# Mutations at a Two-Helix Interface on an AIG2-like Domain

## The Sequences and the Site

The target is a gamma-glutamylcyclotransferase AIG2-like domain-containing protein from *Croceivirga radicis*, and the binder is a minibinder of 83 residues.

Target sequence: MHLVFSYGTLQQTTIQLDLYGTTLEGITDQLKDYELLNNVVYGKYPAVRKALNQVVKGTVFNLTTQQLQITDQYEGEAYKRKMLQLNSGIKAWVYIEN

Starting binder sequence: MLSSKEKMRLLTREIPELKRAYKRYKKTLKKHKKTFASLIAAGSSAVSIRRARALVIRTIEHMKAVLNNMPQKTRMYLEALAE

Folding the sequences together gives this model.
Amino acid sequence: MHLVFSYGTLQQTTIQLDLYGTTLEGITDQLKDYELLNNVVYGKYPAVRKALNQVVKGTVFNLTTQQLQITDQYEGEAYKRKMLQLNSGIKAWVYIEN
Amino acid sequence: MLSSKEKMRLLTREIPELKRAYKRYKKTLKKHKKTFASLIAAGSSAVSIRRARALVIRTIEHMKAVLNNMPQKTRMYLEALAE
């Protein structure tokens, strides 16, 4: 089981249904010492970058290994995942710009 | 007004990386289209087919973003050279 923090489209139930065939239960959390920047990946997609004393709001999902592999394919080479600690103390995978 | 450092980054890093990314996305798109077609031909589950279609669409959207970003970066570089 893998915890994934999403600040982007993975939070949409339509995307979850397309990728996994089901909706996911999520818990709101914050990624501390990061800021959300829009239109920075290929001039169109968002990313998070280190920024002291700022937070990014998002949602934590519990994914199976298969769901994580599918998500890696969905995010594609535009992103890579990194294990980061959230404000709650939870460690989760976060997709950051590649 | 771009600095010399910013001009060099556009020329040597950002523009070439967009070109390489586009080539890689073409390969990825071909792979996802092949998977999608194979799942349809095999009469696979609706979930599997929908997932494969979503991956094709996502790849096309990334390719469009790369294509749209490439002329913008090239123009910025060319305009900076003319200053």
């Amino acid at each position: 089981m893998h915890l994934v923090f999403s600040y982007g489209t993975l939070q949409q139930t339509t995307i979850q249904l397309d990728l996994y065939g089901t909706t996911l239960e999520g818990i709101t959390d914050q990624l501390k010492d990061y800021e959300l920047l829009n239109n920075v990946v290929y001039g169109k997609y968002p990313a998070v970058r280190k920024a002291l004393n700022q937070v990014v709001k998002g949602t934590v999902f519990n994914l199976t290994t298969q769901q994580l592999q599918i998500t890696d394919q969905y995010e594609g080479e535009a992103y890579k995942r990194k294990m980061l600690q959230l404000n709650s103390g939870i460690k989760a995978w976060v997709y950051i710009e590649n | 007004m771009l600095s010399s450092k910013e001009k060099m980054r556009l020329l040597t890093r950002e523009i070439p990386e967009l070109k390489r990314a586009y080539k890689r996305y073409k390969k990825t798109l071909k792979k996802h289209k092949k998977t999608f077609a194979s799942l349809i031909a095999a009469g696979s589950s609706a979930v599997s087919i929908r997932r494969a279609r979503a991956l094709v669409i996502r790849t096309i959207e990334h390719m469009k973003a790369v294509l749209n970003n490439m002329p913008q970066k090239t123009r910025m570089y060319l305009e900076a050279l003319a200053e």

Every structure and every binding outcome described here is computed by a model; none has been measured.

The site on the target combines helical residues, among them Leu17, Asp18, Leu19, Ile70, Gln73, Tyr74 and Glu75, with loop residues including Gly21, Tyr42, Gly43, Lys44, Tyr45 and Glu77. Two helices of the binder face it. Helix 1 contributes Leu18, Arg24 and Tyr25, while helix 2 runs along the site from Val47 to Asn69. Each trial below is compared with the template, the best design so far.

## The Tyr42 Contact

The first trial combines A54G + A65W + V66W, all on helix 2. In the template, Ala54 makes only slight contact with the target's Asp18 and Leu19, Ala65 lies against Tyr42, Lys44 and Tyr45, and Val66 rests on Tyr42. The binder bearing these mutations is predicted to fall far short of the template, which stands. The model offers no reliable pose, so new contacts cannot be read. The two bulky tryptophans may not fit where small side chains sat.

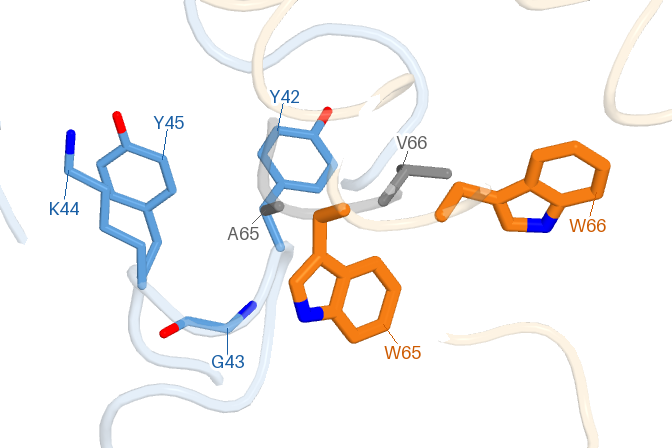
Close-up of A65W and V66W near the target's Tyr42, Gly43, Lys44 and Tyr45, with old side chains in gray, new ones in orange and target residues in blue. These views use one predicted model apiece and draw its polar contacts as dashes; a bond that most other predictions lack is treated as absent in the text.

The next trial pairs Y25E on helix 1 with N69D on helix 2. Tyr25 hydrogen-bonds to Tyr42 and to the backbone of Ala78, and packs against Tyr42 and Glu77; Asn69 packs against Tyr42. For Y25E + N69D, the predicted binding call is improved relative to the template, and both mutations are carried forward. Glu25 keeps its contacts with Tyr42 and Glu77 but loses the bond to Ala78. Asp69 still meets Tyr42 and adds Gly43, including a hydrogen bond to its backbone. That added polar contact may help, although the trial does not separate the two mutations.

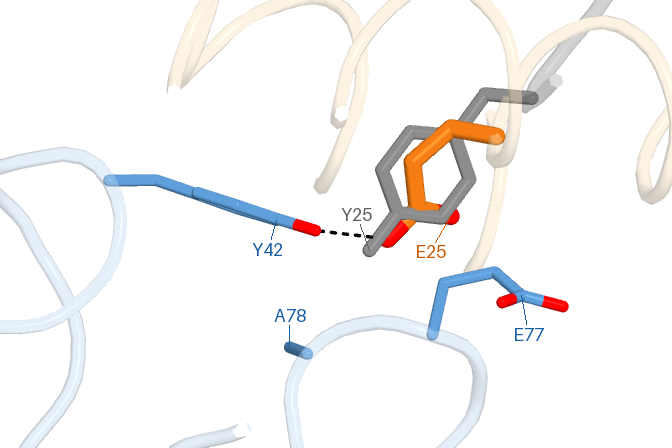
Close-up of Y25E with the target's Tyr42, Glu77 and Ala78.

## The Asp18 and Ile70 Face

R50H + R51F + L55M changes three neighbours on helix 2. Arg50 forms a salt bridge with the target's Asp18, Arg51 hydrogen-bonds to the backbone of Leu19 and packs on Ile70, and Leu55 covers Gln73 and Tyr74. Should these mutations be adopted, the target is predicted to be held more weakly, so the template stays. His50 has no steady contact, Phe51 packs on Ile70 and Gln73, and Met55 keeps only Gln73. Losing the charge pairing with Asp18 is a plausible contributor.

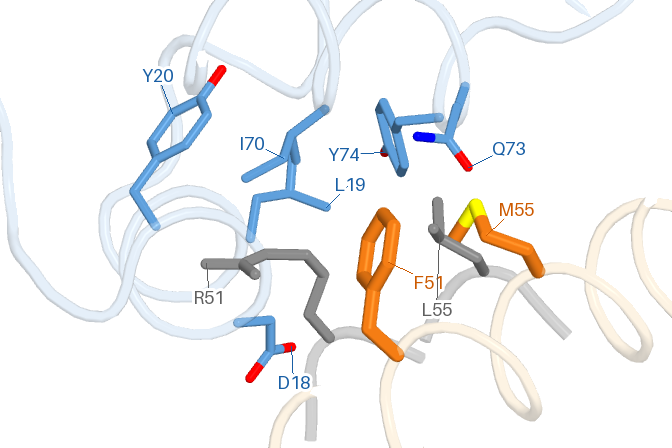
Close-up of R51F and L55M with the target's Asp18, Leu19, Tyr20, Ile70, Gln73 and Tyr74.

K30G + R51Q + H62K follows. Lys30 has no steady contact, Arg51 holds Leu19 and Ile70 as before, and His62 packs on Tyr42 and Tyr45. The combination is expected to leave binding about as it is, and it is not adopted. Gln51 retains the bond to the backbone of Leu19 and packs on Leu19 and Ile70. Lys62 keeps both tyrosines and adds hydrogen bonds to the backbone of Tyr74 and Glu75. Contacts to Glu77 from Arg24, Glu25 and Thr28 are lost, which may offset that gain.

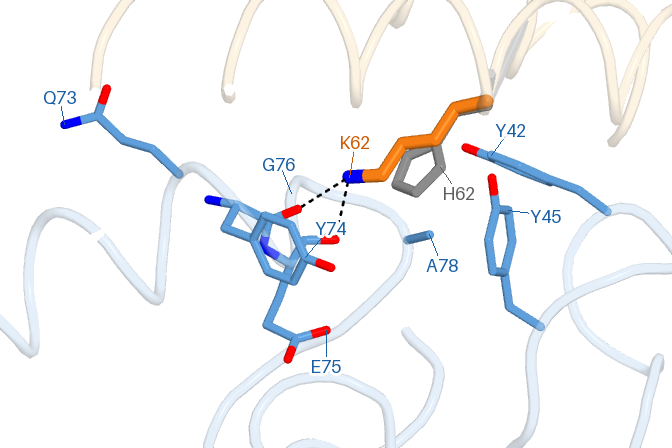
Close-up of H62K with the target's Tyr42, Tyr45, Gln73, Tyr74, Glu75, Gly76 and Ala78.

## The Tyr42 to Tyr45 Loop

A65L + D69N returns to the far end of helix 2. Ala65 packs on Tyr42, Lys44 and Tyr45; Asp69 packs on Tyr42 and Gly43 and hydrogen-bonds to the backbone of Gly43. Predicted binding of this binder to the target, given A65L + D69N, drops sharply, and the template is unchanged. Leu65 touches the same three residues, whereas Asn69 bonds to the backbone of Tyr42 instead. Leu18 also loses Tyr42. The larger side chain at position 65 may disturb the fit, but the contacts do not fully explain so large a fall.

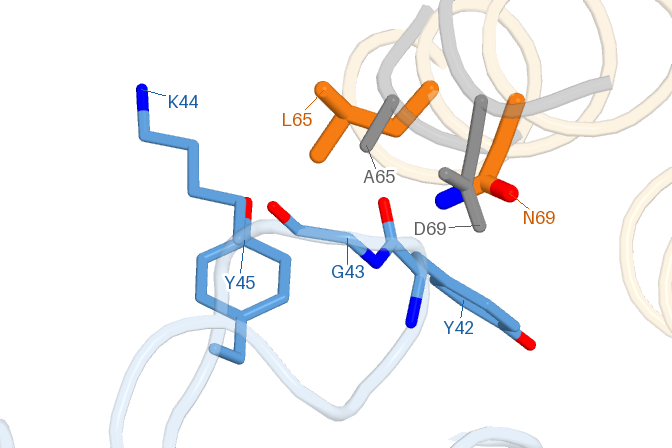
Close-up of A65L and D69N with the target's Tyr42, Gly43, Lys44 and Tyr45.

H62K + V66I + M70I again introduces lysine at position 62. His62 packs on Tyr42 and Tyr45, Val66 packs on Tyr42, and Met70 has no steady contact. The binder bearing these three mutations is predicted to outperform the template, and all three are carried forward. Lys62 regains the backbone bonds to Tyr74 and Glu75, Ile66 stays on Tyr42, and Ile70 of the binder remains without steady contact. Isoleucine's slightly larger nonpolar surface may suit Tyr42. No single mutation can be credited, though H62K also appeared in the earlier trial that brought no gain.

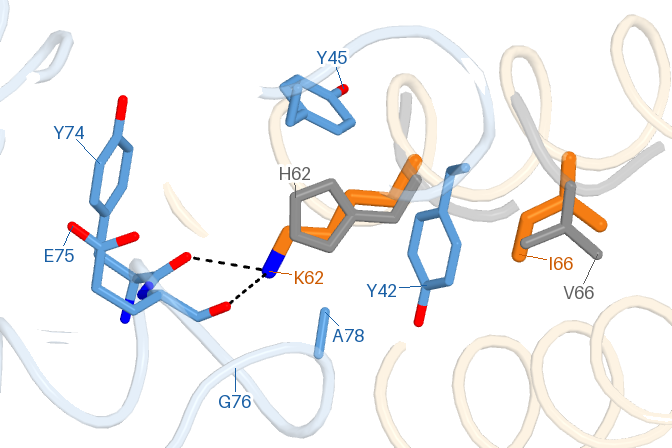
Close-up of H62K and V66I with the target's Tyr42, Tyr45, Tyr74, Glu75, Gly76 and Ala78.

## Along Helix 2

E25K + R50W + E61A spans both helices. Glu25 hydrogen-bonds to and packs on Tyr42, Arg50 packs on Leu17 and Asp18 with a salt bridge to the latter, and Glu61 only grazes Tyr45. The predicted binding call for this set is strongly weakened relative to the template, which is retained. No dependable pose emerges. Tryptophan is uncharged and cannot replace arginine's salt bridge to Asp18, a likely part of the loss.

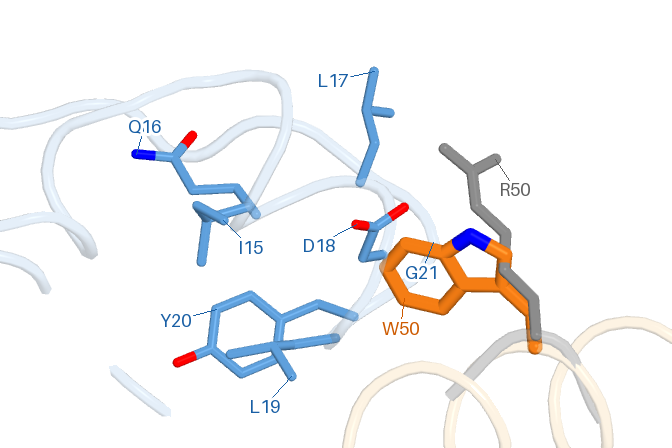
Close-up of R50W, laid onto the earlier design's pose, with the target's Ile15, Gln16, Leu17, Asp18, Leu19, Tyr20 and Gly21.

L55Y + R58I alters the middle of the helix. Leu55 packs on Gln73 and Tyr74, and Arg58 on Tyr45 and Tyr74. Should both be adopted, the target is predicted to be held far more weakly; neither is kept. The new contacts cannot be placed with confidence. Tyrosine is larger than leucine and may not fit the same space, but the effect of R58I cannot be separated from it.

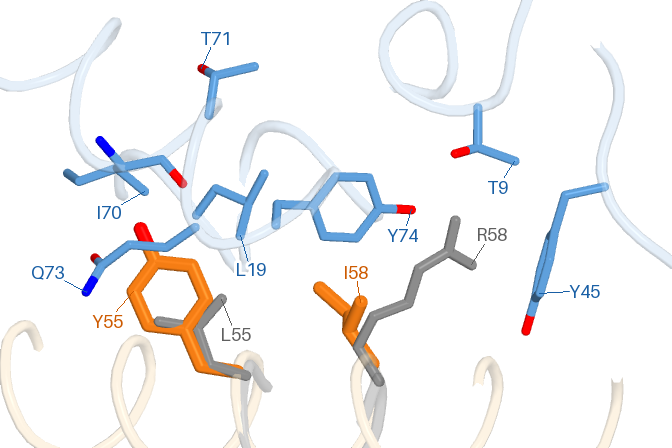
Close-up of L55Y and R58I, laid onto the earlier design's pose, with the target's Thr9, Leu19, Tyr45, Ile70, Thr71, Gln73 and Tyr74.

S4P + R51Q + K62H includes a reversal at position 62. Ser4 has no steady contact, Arg51 bonds to the backbone of Leu19 and packs on Ile70, and Lys62 touches both tyrosines and bonds to the backbone of Tyr74 and Glu75. The set is expected to leave binding roughly as it is, and the template stays. Pro4 remains free of the target and Gln51 keeps the Leu19 bond. His62 gives up its backbone bonds but still packs on Tyr42 and Tyr45, perhaps enough to limit the cost.

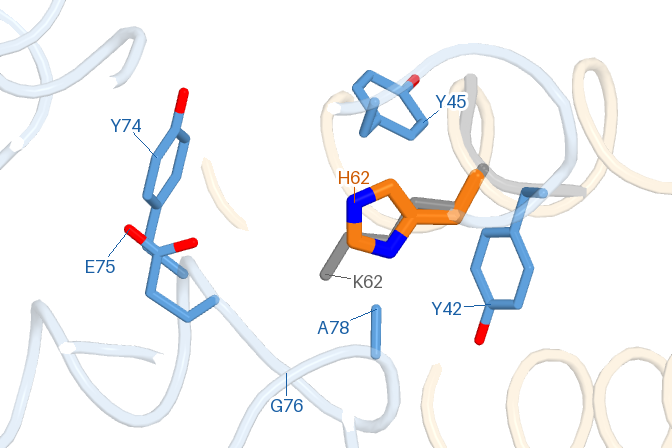
Close-up of K62H with the target's Tyr42, Tyr45, Tyr74, Glu75, Gly76 and Ala78.

H32N + K62Q + D69L removes three side chains with charged or aromatic character. His32 lightly touches Gln73, Lys62 has the contacts just described, and Asp69 packs on Tyr42 and Gly43 while bonding to the latter's backbone. Predicted binding of this binder, given these mutations, falls steeply, so none is adopted. Asn32 has no steady contact, Gln62 keeps only the tyrosines, and Leu69 keeps its packing without the hydrogen bond. Leucine's nonpolar side chain cannot supply that bond, which may contribute.

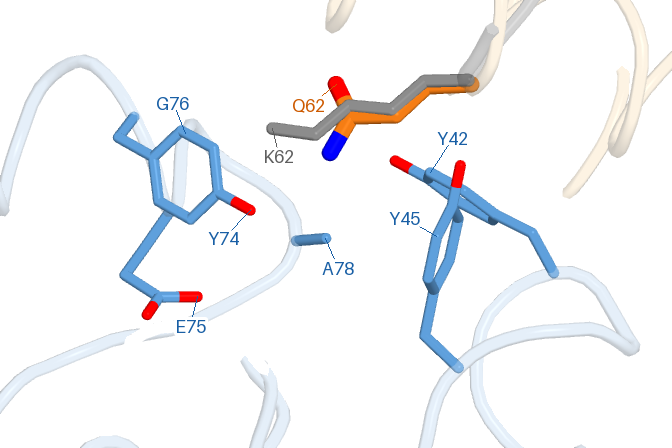
Close-up of K62Q with the target's Tyr42, Tyr45, Tyr74, Glu75, Gly76 and Ala78.

R51V + A65F + I66L makes three nonpolar substitutions. Arg51 contacts Leu19 and Ile70, Ala65 now packs on Lys44 alone, and Ile66 packs on Tyr42. The binder bearing them is predicted to perform about like the template, which is left as it was. Val51 packs on Leu19 and Ile70 without a hydrogen bond, Phe65 reaches Lys44 and Tyr45, and Leu66 stays on Tyr42. Arg50 loses its salt bridge to Asp18, while Arg58 and Glu61 gain hydrogen bonds to Tyr74 and Tyr45; these changes may balance.

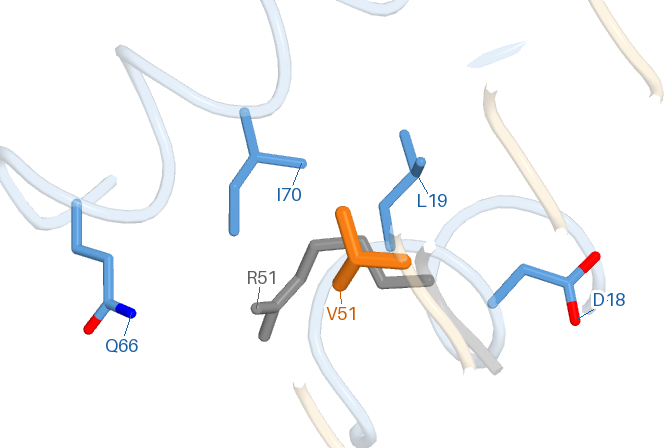
Close-up of R51V with the target's Asp18, Leu19, Gln66 and Ile70.

## Position 50 Opposite Asp18

R50Y + E61V replaces Arg50, which packs on Leu17 and pairs with Asp18, and Glu61, which barely meets Tyr45. The predicted binding call is much weakened relative to the template, and neither mutation is kept. The pose is too uncertain to yield contacts. Tyrosine lacks the positive charge that pairs with Asp18, a probable factor.

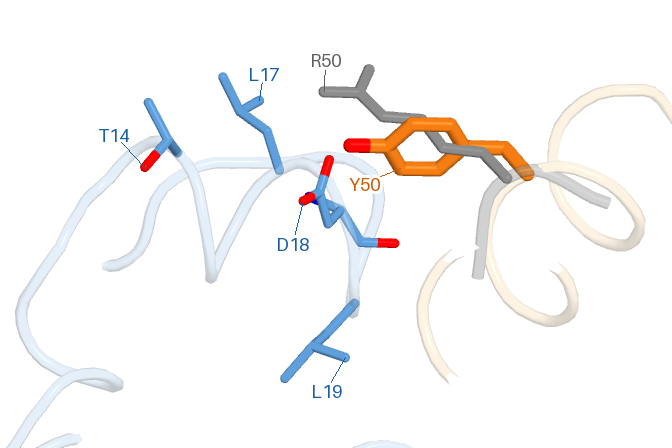
Close-up of R50Y, laid onto the earlier design's pose, with the target's Thr14, Leu17, Asp18 and Leu19.

R50Q + D69E changes the same arginine together with Asp69, whose side chain packs on Tyr42 and Gly43 and bonds to the backbone of Gly43. Should the pair be adopted, the target is predicted to be held far more weakly, and the template persists. Again no trustworthy pose is available. Glutamine is polar but neutral, so it cannot restore the salt bridge; the longer Glu69 may matter too.

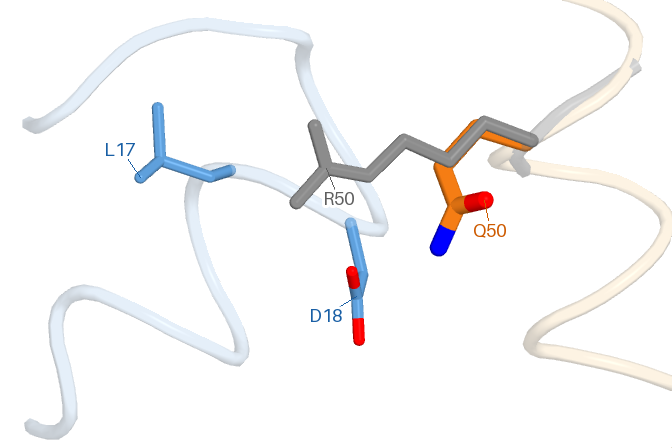
Close-up of R50Q, laid onto the earlier design's pose, with the target's Leu17 and Asp18.

R50H + L55Q + I66Y affects three contacts at once: Arg50 with Leu17 and Asp18, Leu55 with Gln73 and Tyr74, and Ile66 with Tyr42. Together they are expected to weaken binding severely, and none is carried forward. The model does not settle on a pose. Polar glutamine is a poor substitute for leucine's nonpolar packing, though any of the three could be responsible.

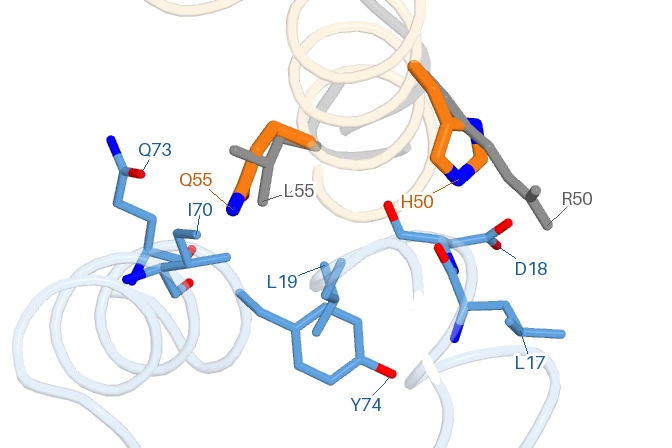
Close-up of R50H and L55Q, laid onto the earlier design's pose, with the target's Leu17, Asp18, Leu19, Ile70, Gln73 and Tyr74.

## Helix 1 and Its Partners

L18E + E61A turns to helix 1, where Leu18 packs on Tyr42; Glu61 on helix 2 only brushes Tyr45. Predicted binding of this binder to the target, given both mutations, drops markedly, and the template remains. No clear pose results. A charged glutamate is ill suited to replace leucine's nonpolar contact with the tyrosine ring, which may explain much of the fall.

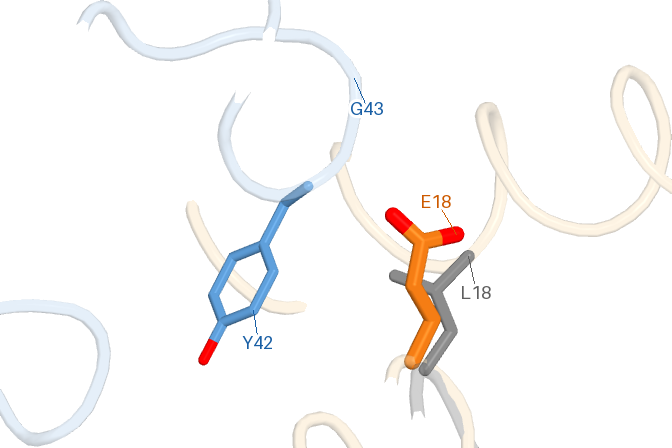
Close-up of L18E, laid onto the earlier design's pose, with the target's Tyr42 and Gly43.

E14Q + H32F + R51Q involves both helices. Glu14 has no steady contact, His32 barely reaches Gln73, and Arg51 bonds to the backbone of Leu19 and packs on Ile70. The binder bearing this set is predicted to outperform the template, and all three mutations are carried forward. Gln14 remains without steady contact, Phe32 packs firmly on Gln73, and Gln51 keeps the Leu19 bond while packing on Leu19 and Ile70. Phenylalanine's larger nonpolar surface may help, since R51Q appeared twice before without a predicted gain.

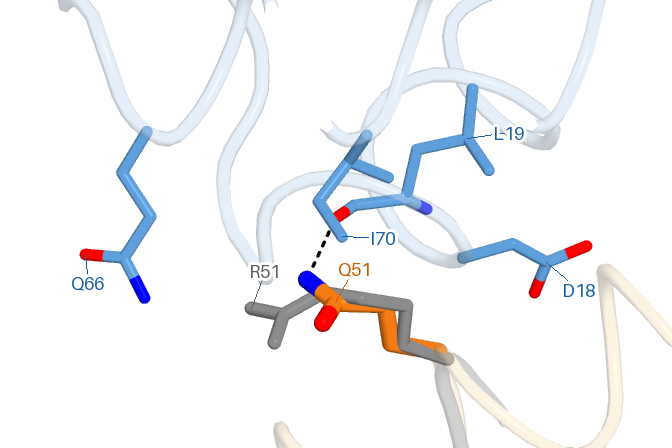
Close-up of R51Q with the target's Asp18, Leu19, Gln66 and Ile70.

F32L + I66G trims one side chain on each helix: Phe32, packed on Gln73, and Ile66, packed on Tyr42. The predicted binding call is greatly weakened relative to the template, so both original residues stay. Contacts cannot be assigned in the absence of a firm pose. Glycine has no side chain with which to cover Tyr42, a likely contributor, but F32L is not tested separately.

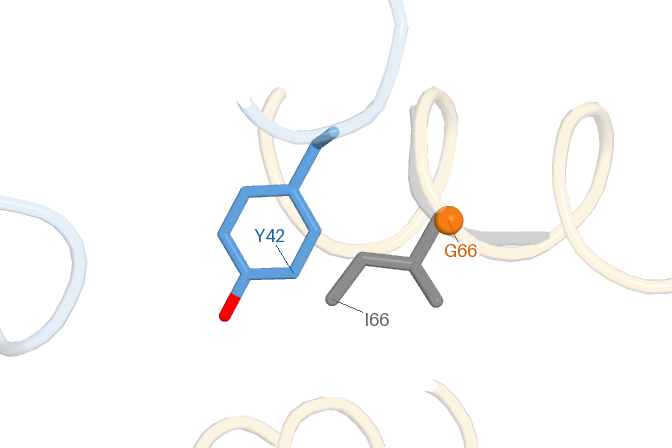
Close-up of I66G with the target's Tyr42.

## From Tyr42 to the Gly21 End

L18T + V47W + A54R touches both ends of the site. Leu18 packs on Tyr42, Val47 on Gly21, and Ala54 on Asp18. Should the set be adopted, the target is predicted to be held more weakly, and the template is retained. Thr18 loses steady contact, Trp47 packs on Tyr20 and Gly21, and Arg54 gains a salt bridge with Asp18 as well as packing on Ile15, Asp18 and Tyr74. Arg50 loses its packing on Leu17 and Asp18, and Asp69 its bond to Gly43. The added contacts apparently do not repay these losses.

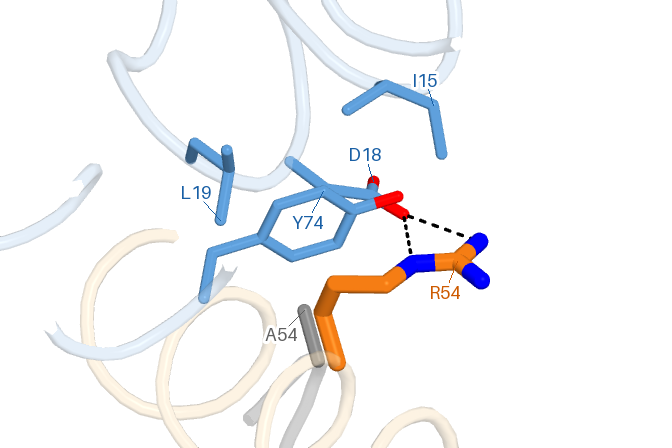
Close-up of A54R with the target's Ile15, Asp18, Leu19 and Tyr74.

## The Resulting Design

The best design is therefore the template from the E14Q + H32F + R51Q trial. It also carries Y25E, N69D, H62K, V66I and M70I, and is predicted to bind far better than the starting design.

Final binder sequence: MLSSKEKMRLLTRQIPELKRAYKREKKTLKKFKKTFASLIAAGSSAVSIRQARALVIRTIEKMKAILNDIPQKTRMYLEALAE

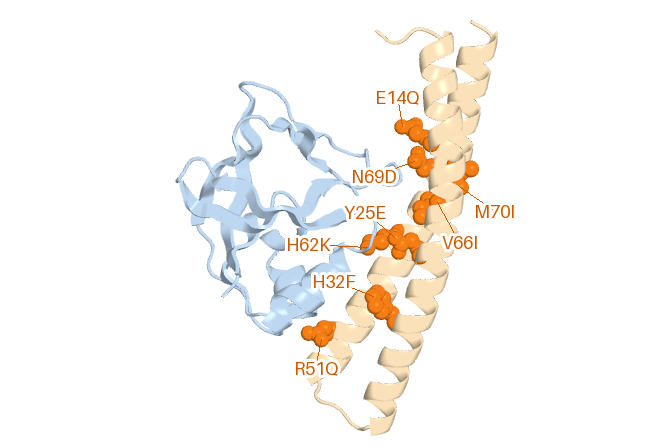
The whole final complex, with the target in pale blue, the binder in pale orange and the side chains that differ from the start shown as orange spheres.

## What This Target Wants from a Binder

The predictions favor a nonpolar patch over Tyr42. Leucine at position 18 suits it, while glutamate and threonine appear only in weaker combinations. At position 66, valine, isoleucine and leucine are all accommodated; glycine, tyrosine and tryptophan occur only in sets predicted to do far worse. Leucine at position 55 is likewise favored over Gln73 and Tyr74, and phenylalanine at position 32 appears useful beside Gln73.

Asp18 favors a positively charged partner. Every replacement of Arg50 coincides with a predicted loss, though always alongside other mutations, and R51V + A65F + I66L shows that the salt bridge can disappear without an overall drop. Position 51 is more tolerant: arginine, glutamine and valine all serve.

Near the loop, Asp69 is favored for its bond to the backbone of Gly43. Asparagine, leucine and glutamate fare poorly there in the later templates, again never alone. Position 62 accepts lysine or histidine, both of which pack on Tyr42 and Tyr45. Alanine at position 65 is the safe choice, although phenylalanine is tolerated in one combination.

What the predictions advise against is uncharged residues at position 50, polar or charged ones at positions 18 and 55, and the loss or overfilling of the side chain at position 66. Because nearly all of these lessons come from combined mutations, each is best treated as a hypothesis to be tested singly.